# Mutating a minibinder against an IrrE N-terminal-like domain

The binder covers a surface of strands, charged loops and a short helical stretch on its target, an IrrE N-terminal-like domain-containing protein. All structures and outcomes here are computed predictions, not measurements.

Target: MNIEYKVKDLIKKYNTSNIKELVDHLDISIECQDFKAKTLDSRLMIVDSKGYIFVRSDLDCAYENFLIAHELGHYVLHYDENISFNFLRRVYKTRLEREANEFAIRLLMYEELHNIKELENIEFIVKEKGIPLKVWYSLNEKISEV

Starting binder, 68 residues: NLSPKEVQEVFRRVLKKARKDPSKPVEEEFNVDGRRVEVFAENGKLKITIYDDDPDDNIEFTLKLPPQ

Co-folded model of the target and the binder:
């Protein structure tokens, strides 16, 4: 699966890289909720072909954007309109989480990644986009390969 | 534990009943990966609860039912 092409195709289709505009185009509802479970910050649900992105209400705004982009990654990459099962699981497979993280980075940093090797202070940009540095370092070598 | 196709059928059944008579509550309960899941529909809303051994870790989602 080529996640870079999936991101590029999505942006071309809707003529935007703005996450809120993309979720609107896809008719995905964003639902802020006060999750009881302390380990859950976001989740995608698909019910009758409609997407719902649930995000914990007490999060930093930049990190919230990362979570929305991550769940949008699941919608674009892992959606099967007839299967709600995967989204009822408490824990996704490591591969699926890694793919959604790559999608989120490539989407949120779409303009900056054109010249990644020339960027000054890449960690500042990553942080300003709400991307956890741990996530960035797990994927930066793959993302820098072209 | 239900398969992905069996879960799909539960949601189809719940949505069909909820849309036929929105004032009448509809509830289904099943297991996924050894966790109890409840799906409850009433008055145009769907509540999904994924139970944990620790009730403080239960996951609950409420959403407005999608239009037909």
């Amino acid at each position: 699966m080529n996640i870079e092409y999936k991101v590029k195709d999505l942006i071309k289709k809707y003529n935007t890289s703005n996450i809120k505009e993309l979720v609107d185009h896809l008719d995905i509802s964003i639902e802020c909720q006060d999750f009881k479970a302390k380990t859950l910050d976001s989740r995608l649900m698909i019910v009758d072909s409609k997407g719902y992105i649930f995000v914990r209400s007490d999060l930093d705004c930049a990190y919230e954007n990362f979570l929305i982009a991550h769940e949008l990654g699941h919608y674009v990459l892992h959606y099967d309109e007839n299967i709600s099962f995967n989204f009822l699981r408490r824990v996704y497979k490591t591969r699926l989480e890694r793919e959604a993280n790559e999608f989120a980075i490539r989407l949120l940093m779409y303009e900056e990644l054109h010249n990644i090797k020339e960027l000054e202070n890449i960690e500042f940009i990553v942080k300003e986009k709400g991307i956890p540095l741990k996530v960035w370092y797990s994927l930066n070598e793959k993302i820098s390969e072209v | 534990n239900l398969s992905p196709k069996e879960v799909q059928e539960v949601f189809r059944r719940v949505l069909k009943k909820a849309r036929k008579d929105p004032s009448k509550p509809v509830e289904e309960e099943f297991n996924v990966d050894g966790r109890r899941v409840e799906v409850f529909a009433e008055n145009g809303k769907l509540k999904i609860t994924i139970y944990d051994d620790d009730p403080d870790d239960n996951i609950e989602f409420t959403l407005k039912l999608p239009p037909q």

Each variant mutates the incumbent, the best binder so far, and is compared with it. Residues are the binder's unless assigned to the target.

## Glu60Gly

Problem: What is the predicted binding consequence of Glu60Gly?

Solution: None. Glu60, in strand 4, only grazes the target's Gln33 and Phe35, so glycine apparently sacrifices little.

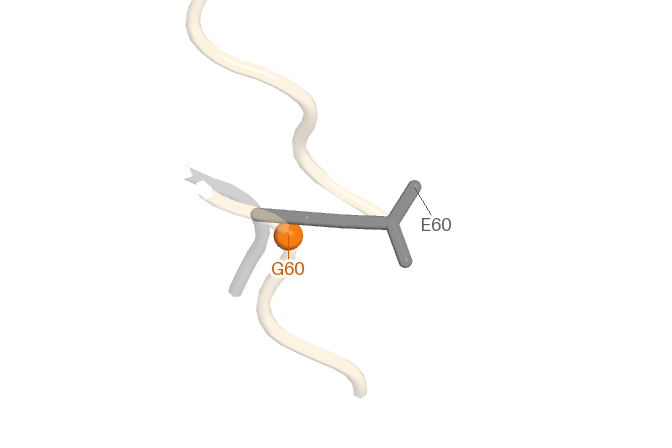
Glu60Gly, with no target residue near enough to draw; close-ups show old side chains gray, new ones orange and target residues blue. Here and below, any dashes link polar atoms that lie close in one sampled model; the description keeps to bonds found in a majority of the models.

## Asp33Glu, Ile48Gly, Glu60Asp

Problem: What are Asp33Glu, Ile48Gly and Glu60Asp predicted to do to binding?

Solution: They impair it severely, leaving no reliable pose. In the incumbent, loop residue Asp33 pairs with the target's Arg89, and Ile48 rests against its Met45. Glycine may hollow out that contact and destabilize strand 3, but no mutation is isolated.

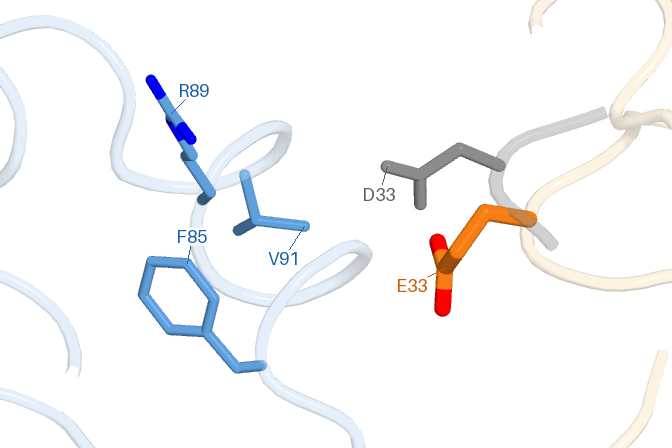
Asp33Glu with the target's Phe85, Arg89 and Val91.

## Ile59Glu

Problem: Does Ile59Glu give better predicted affinity than the incumbent has?

Solution: Yes, and this variant becomes the incumbent. Ile59, in strand 4, lies against the target's Leu40 and Arg90. Glutamate keeps the leucine contact and forms a salt bridge with the target's Arg43, so an acid plausibly suits this basic patch. Helix 1 contacts also rearrange.

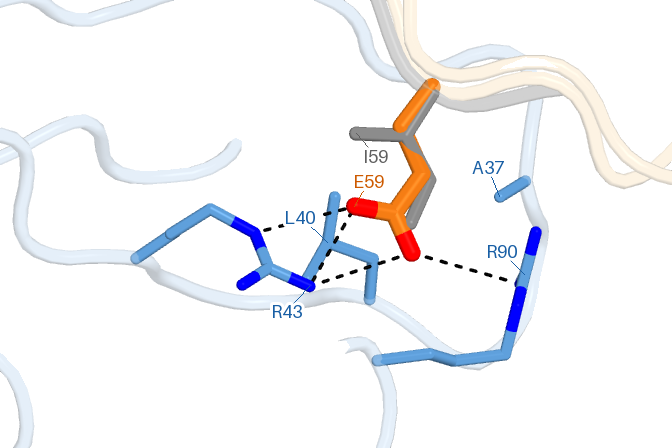
Ile59Glu with the target's Ala37, Leu40, Arg43 and Arg90.

## Asn43Asp

Problem: Is the predicted effect of Asn43Asp on affinity positive, negative or null?

Solution: Null. Neither side chain at this loop position makes lasting contact with the target.

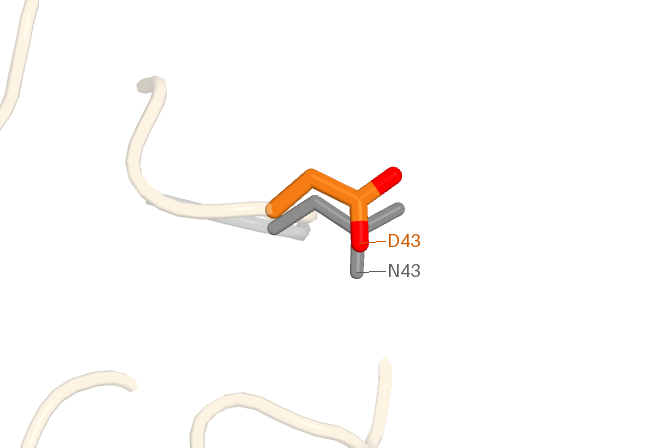
Asn43Asp, with no target residue near enough to draw.

## Thr62Ile

Problem: Is Thr62Ile likely to reinforce the interaction?

Solution: No, it likely stays as is. This strand 4 position hydrogen-bonds to the target's Gln33 through its backbone, which isoleucine does too.

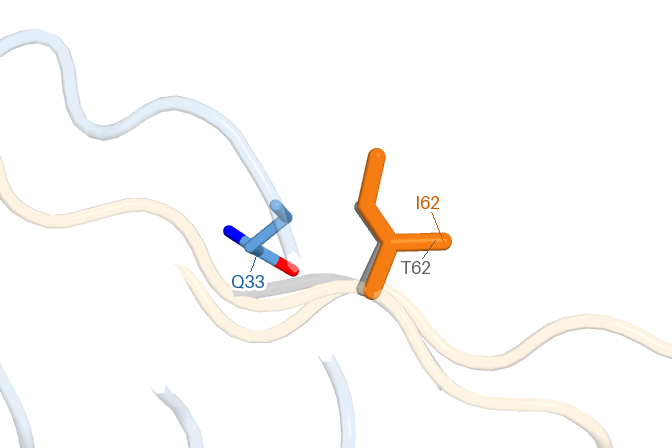
Thr62Ile with the target's Gln33.

## Leu15Glu, Glu59Met, Phe61Tyr

Problem: What, briefly, is the predicted consequence of Leu15Glu, Glu59Met and Phe61Tyr?

Solution: Steep decline, with no credible pose. Glu15 puts an acid where helix 1 meets the target's Asp48, Met59 cannot form the salt bridge, and Tyr61 brings a hydroxyl into a largely hydrophobic site. Any could contribute.

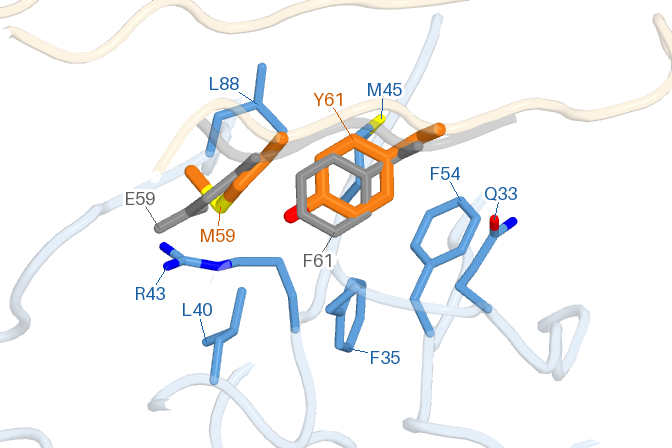
Phe61Tyr and Glu59Met with the target's Gln33, Phe35, Leu40, Arg43, Met45, Phe54 and Leu88.

## Pro4Gln, Leu46Ile, Glu59Ile

Problem: How are Pro4Gln, Leu46Ile and Glu59Ile expected to affect binding?

Solution: They impair it greatly. Gln4, in helix 1, gains a hydrogen bond to the target's Phe85 backbone, but Ile46 loses a faint contact and Ile59 gives up the bridge to the target's Arg43. Undoing that earlier gain probably explains part of the drop.

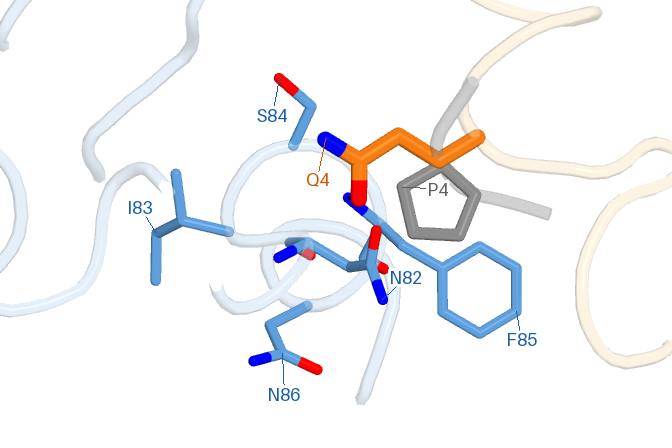
Pro4Gln with the target's Asn82, Ile83, Ser84, Phe85 and Asn86.

## Arg35Asp, Ile50Leu, Leu63Phe

Problem: Do Arg35Asp, Ile50Leu and Leu63Phe give better predicted affinity?

Solution: No, poorer. Asp35 removes a positive charge near the target's Arg43 and Arg90, and Leu50 reaches that Arg90. Phe63, in strand 4, extends from the target's Tyr52 to its Glu31, Val47 and Phe54. These seemingly favorable changes leave the decline unexplained.

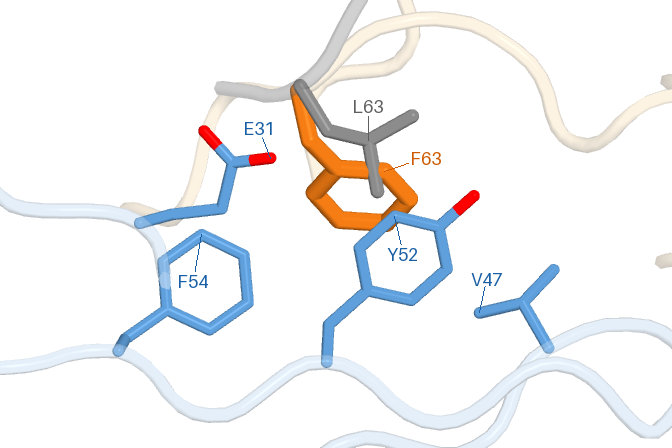
Leu63Phe with the target's Glu31, Val47, Tyr52 and Phe54.

## Arg19Lys, Leu63Arg, Pro66Asp

Problem: Is the computed effect of Arg19Lys, Leu63Arg and Pro66Asp positive, negative or null?

Solution: Strongly negative, and no dependable pose emerges. Arg19 and Pro66 only brush the target, whereas Leu63 leans on its Tyr52. Burying arginine's charge there is a plausible but unisolated cause.

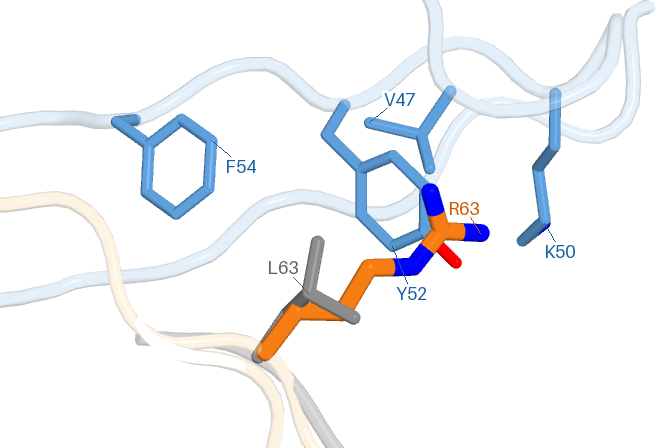
Leu63Arg, laid onto the incumbent's pose, with the target's Val47, Lys50, Tyr52 and Phe54.

## Leu2Ile, Pro4Asp, Leu63Phe

Problem: Are Leu2Ile, Pro4Asp and Leu63Phe likely to reinforce the interaction?

Solution: No, they likely undermine it badly. Ile2 loses a marginal contact, and Asp4 abandons proline's packing against the target's Ile83 and Asn86. Phe63 trades the target's Tyr52 for its Glu31 and Phe54. A loosened N-terminal end may contribute.

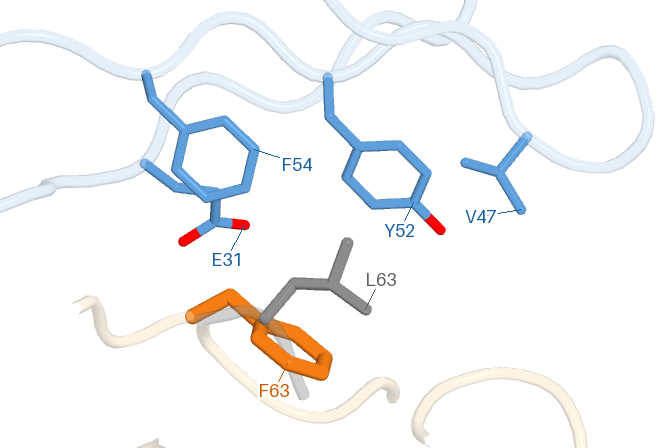
Leu63Phe with the target's Glu31, Val47, Tyr52 and Phe54.

## Arg12Lys, Val32Tyr, Leu63Phe

Problem: What verdict sums up the predicted binding consequence of Arg12Lys, Val32Tyr and Leu63Phe?

Solution: None. Lys12 leaves the target's Asp48, which Arg19 now pairs with, and Tyr32 keeps valine's contact with the target's Leu88. Phe63 again spreads across the target's Tyr52 and Phe54. It is tolerated here, so the earlier declines probably involve its companion mutations.

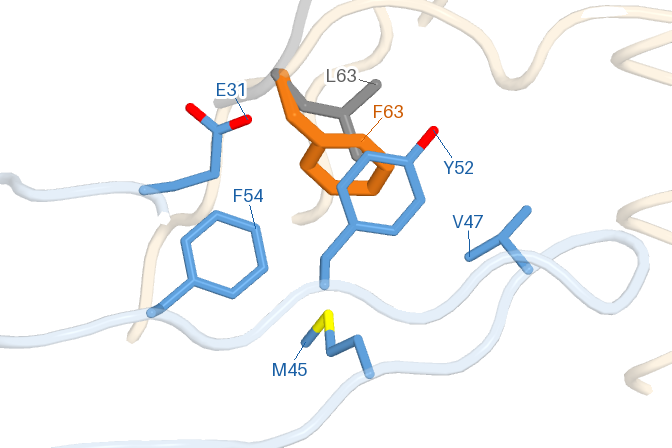
Leu63Phe with the target's Glu31, Met45, Val47, Tyr52 and Phe54.

## Lys64Arg

Problem: What does Lys64Arg do to modelled binding?

Solution: It leaves it essentially unchanged. The charge on strand 4 is conserved, and only a glancing contact with the target's Tyr52 disappears.

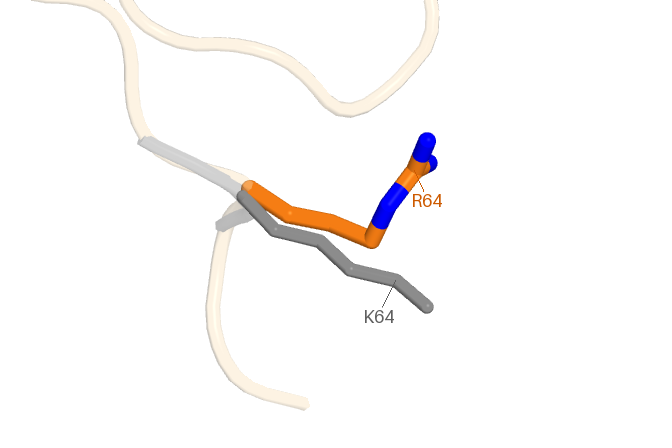
Lys64Arg, with no target residue near enough to draw.

## Pro66Leu

Problem: Does Pro66Leu beat the incumbent in predicted affinity?

Solution: No, they are about equal. Proline in the tail skims the target's Tyr52, and leucine finds no steady partner, suggesting a peripheral position.

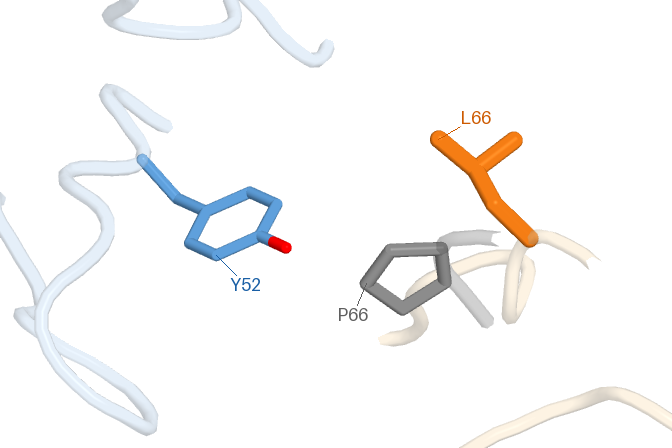
Pro66Leu with the target's Tyr52.

## Gln8Met

Problem: Is Gln8Met predicted to be positive, negative or null for affinity?

Solution: Negative. From helix 1, Gln8 hydrogen-bonds to the target's backbone at Ile46 and Asp48. Methionine lacks the amide and merely grazes the target's Glu81 and Ser84. The lost bonds may matter, although the Arg12Lys-containing variant sheds them without a net penalty.

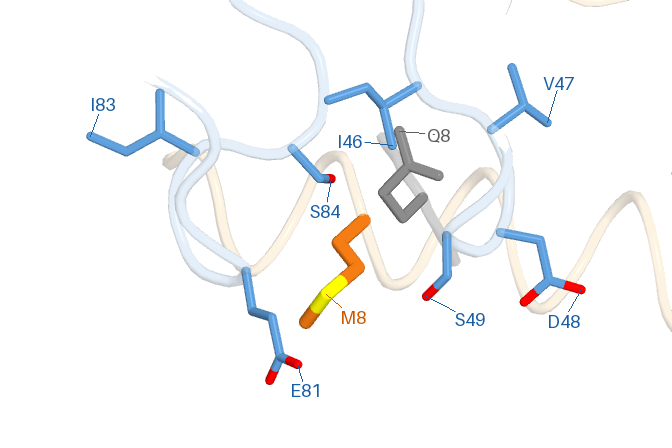
Gln8Met with the target's Ile46, Val47, Asp48, Ser49, Glu81, Ile83 and Ser84.

## Phe61Glu

Problem: Is the interaction likely to be reinforced by Phe61Glu?

Solution: No, it is likely undermined severely, with no trustworthy pose. Phe61, in strand 4, nestles among the target's Phe35, Leu40, Arg43, Met45 and Phe54. Glutamate removes the ring and would bury a charge, which the nearby arginine apparently cannot offset.

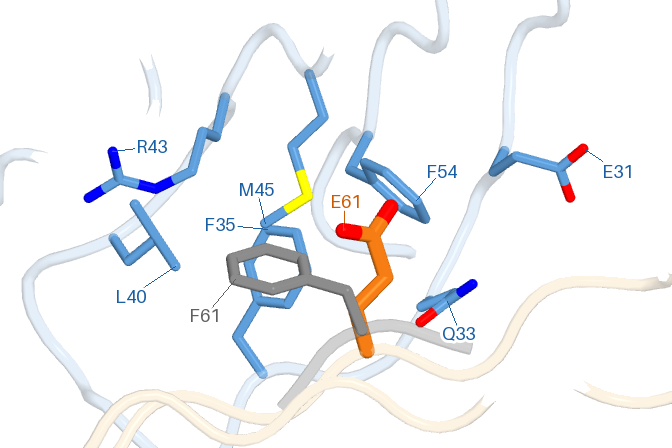
Phe61Glu, laid onto the incumbent's pose, with the target's Glu31, Gln33, Phe35, Leu40, Arg43, Met45 and Phe54.

## Arg35Tyr, Ile50Trp, Thr62His

Problem: What binding consequence is predicted for Arg35Tyr, Ile50Trp and Thr62His?

Solution: None. Tyr35 withdraws from the target's arginines, Trp50 meets the target's Asn86 instead of Leu88, and His62 retains the backbone bond. Glu59 swaps its salt bridge for a hydrogen bond to the target's Lys36 backbone, so gains and losses may cancel.

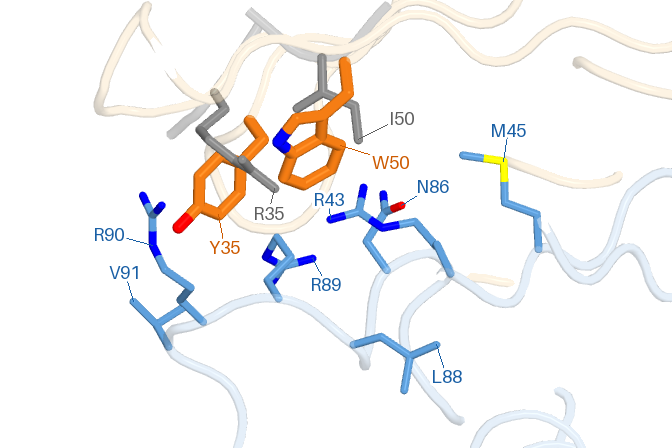
Arg35Tyr and Ile50Trp with the target's Arg43, Met45, Asn86, Leu88, Arg89, Arg90 and Val91.

## Phe30Met

Problem: What is Phe30Met expected to do to binding?

Solution: It impairs it greatly. Phe30, in strand 1, presses against the target's Leu88. Methionine loses that contact, as does Val32, and the pose shifts. The rigid ring probably helps seat the binder.

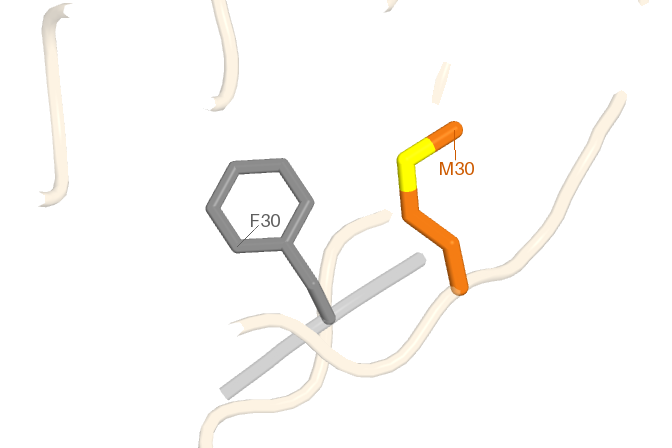
Phe30Met, with the old binder laid onto the new pose and no target residue near enough to draw.

## Leu15Tyr, Val32Ala, Ile50Val

Problem: Do Leu15Tyr, Val32Ala and Ile50Val give better predicted affinity than the incumbent has?

Solution: Yes, and all three are kept. Leu15 contacts only the target's Asp48, whereas Tyr15 also reaches its Val47 and Tyr52, hydrogen-bonding to the latter. The smaller Ala32 and Val50 ease away from the target's Leu88, which Phe11 now meets, while Gln8 loses its hydrogen bonds. Tyrosine's reach and the repacking could both help; neither is isolated.

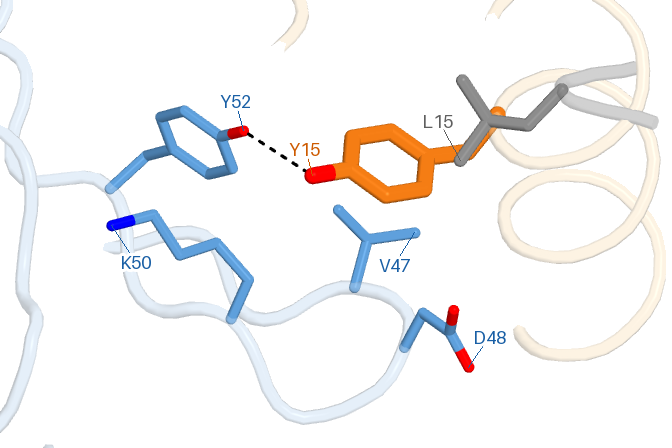
Leu15Tyr with the target's Val47, Asp48, Lys50 and Tyr52.

## What the target wants

The best design carries Leu15Tyr, Val32Ala, Ile50Val and Ile59Glu. Its interface is confidently modelled, and its predicted binding is far better than the starting binder's.

Final binder: NLSPKEVQEVFRRVYKKARKDPSKPVEEEFNADGRRVEVFAENGKLKITVYDDDPDDNEEFTLKLPPQ

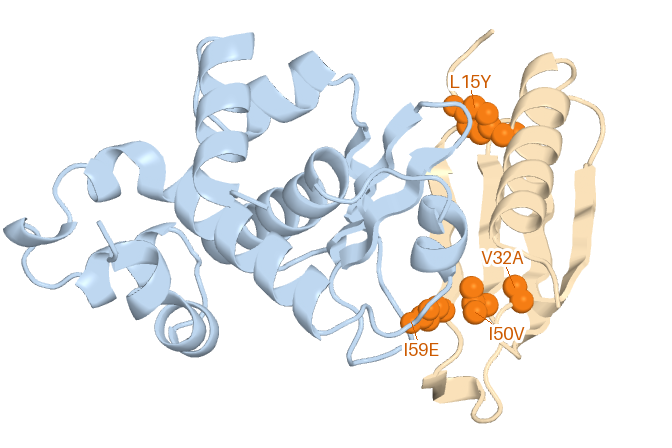
The final complex, with the target pale blue, the binder pale orange and side chains that differ from the start as orange spheres.

The predictions favor a hydrophobic center, with Phe61 against the target's Phe35, Leu40 and Phe54, and Phe30 against its Leu88. Phe11 and Ile48 cover the target's Met45 and Phe87, and position 63 takes leucine or phenylalanine beside its Tyr52 and Phe54.

Around this center they favor matched polar groups: an acid at 59 for the target's Arg43 and, as part of a combined change, tyrosine at 15 for its Tyr52. Asp33 and Arg12 pair with the target's Arg89 and Asp48. Position 62 bonds through its backbone and tolerates varied side chains, as positions 43, 60, 64 and 66 tolerate the single mutations tried.

The predictions disfavor glutamate at 61 and methionine at 30 or 8. Less certainly, since these appear only in combinations, they warn against glycine at 48, arginine at 63, an acid at 15 and replacing Pro4.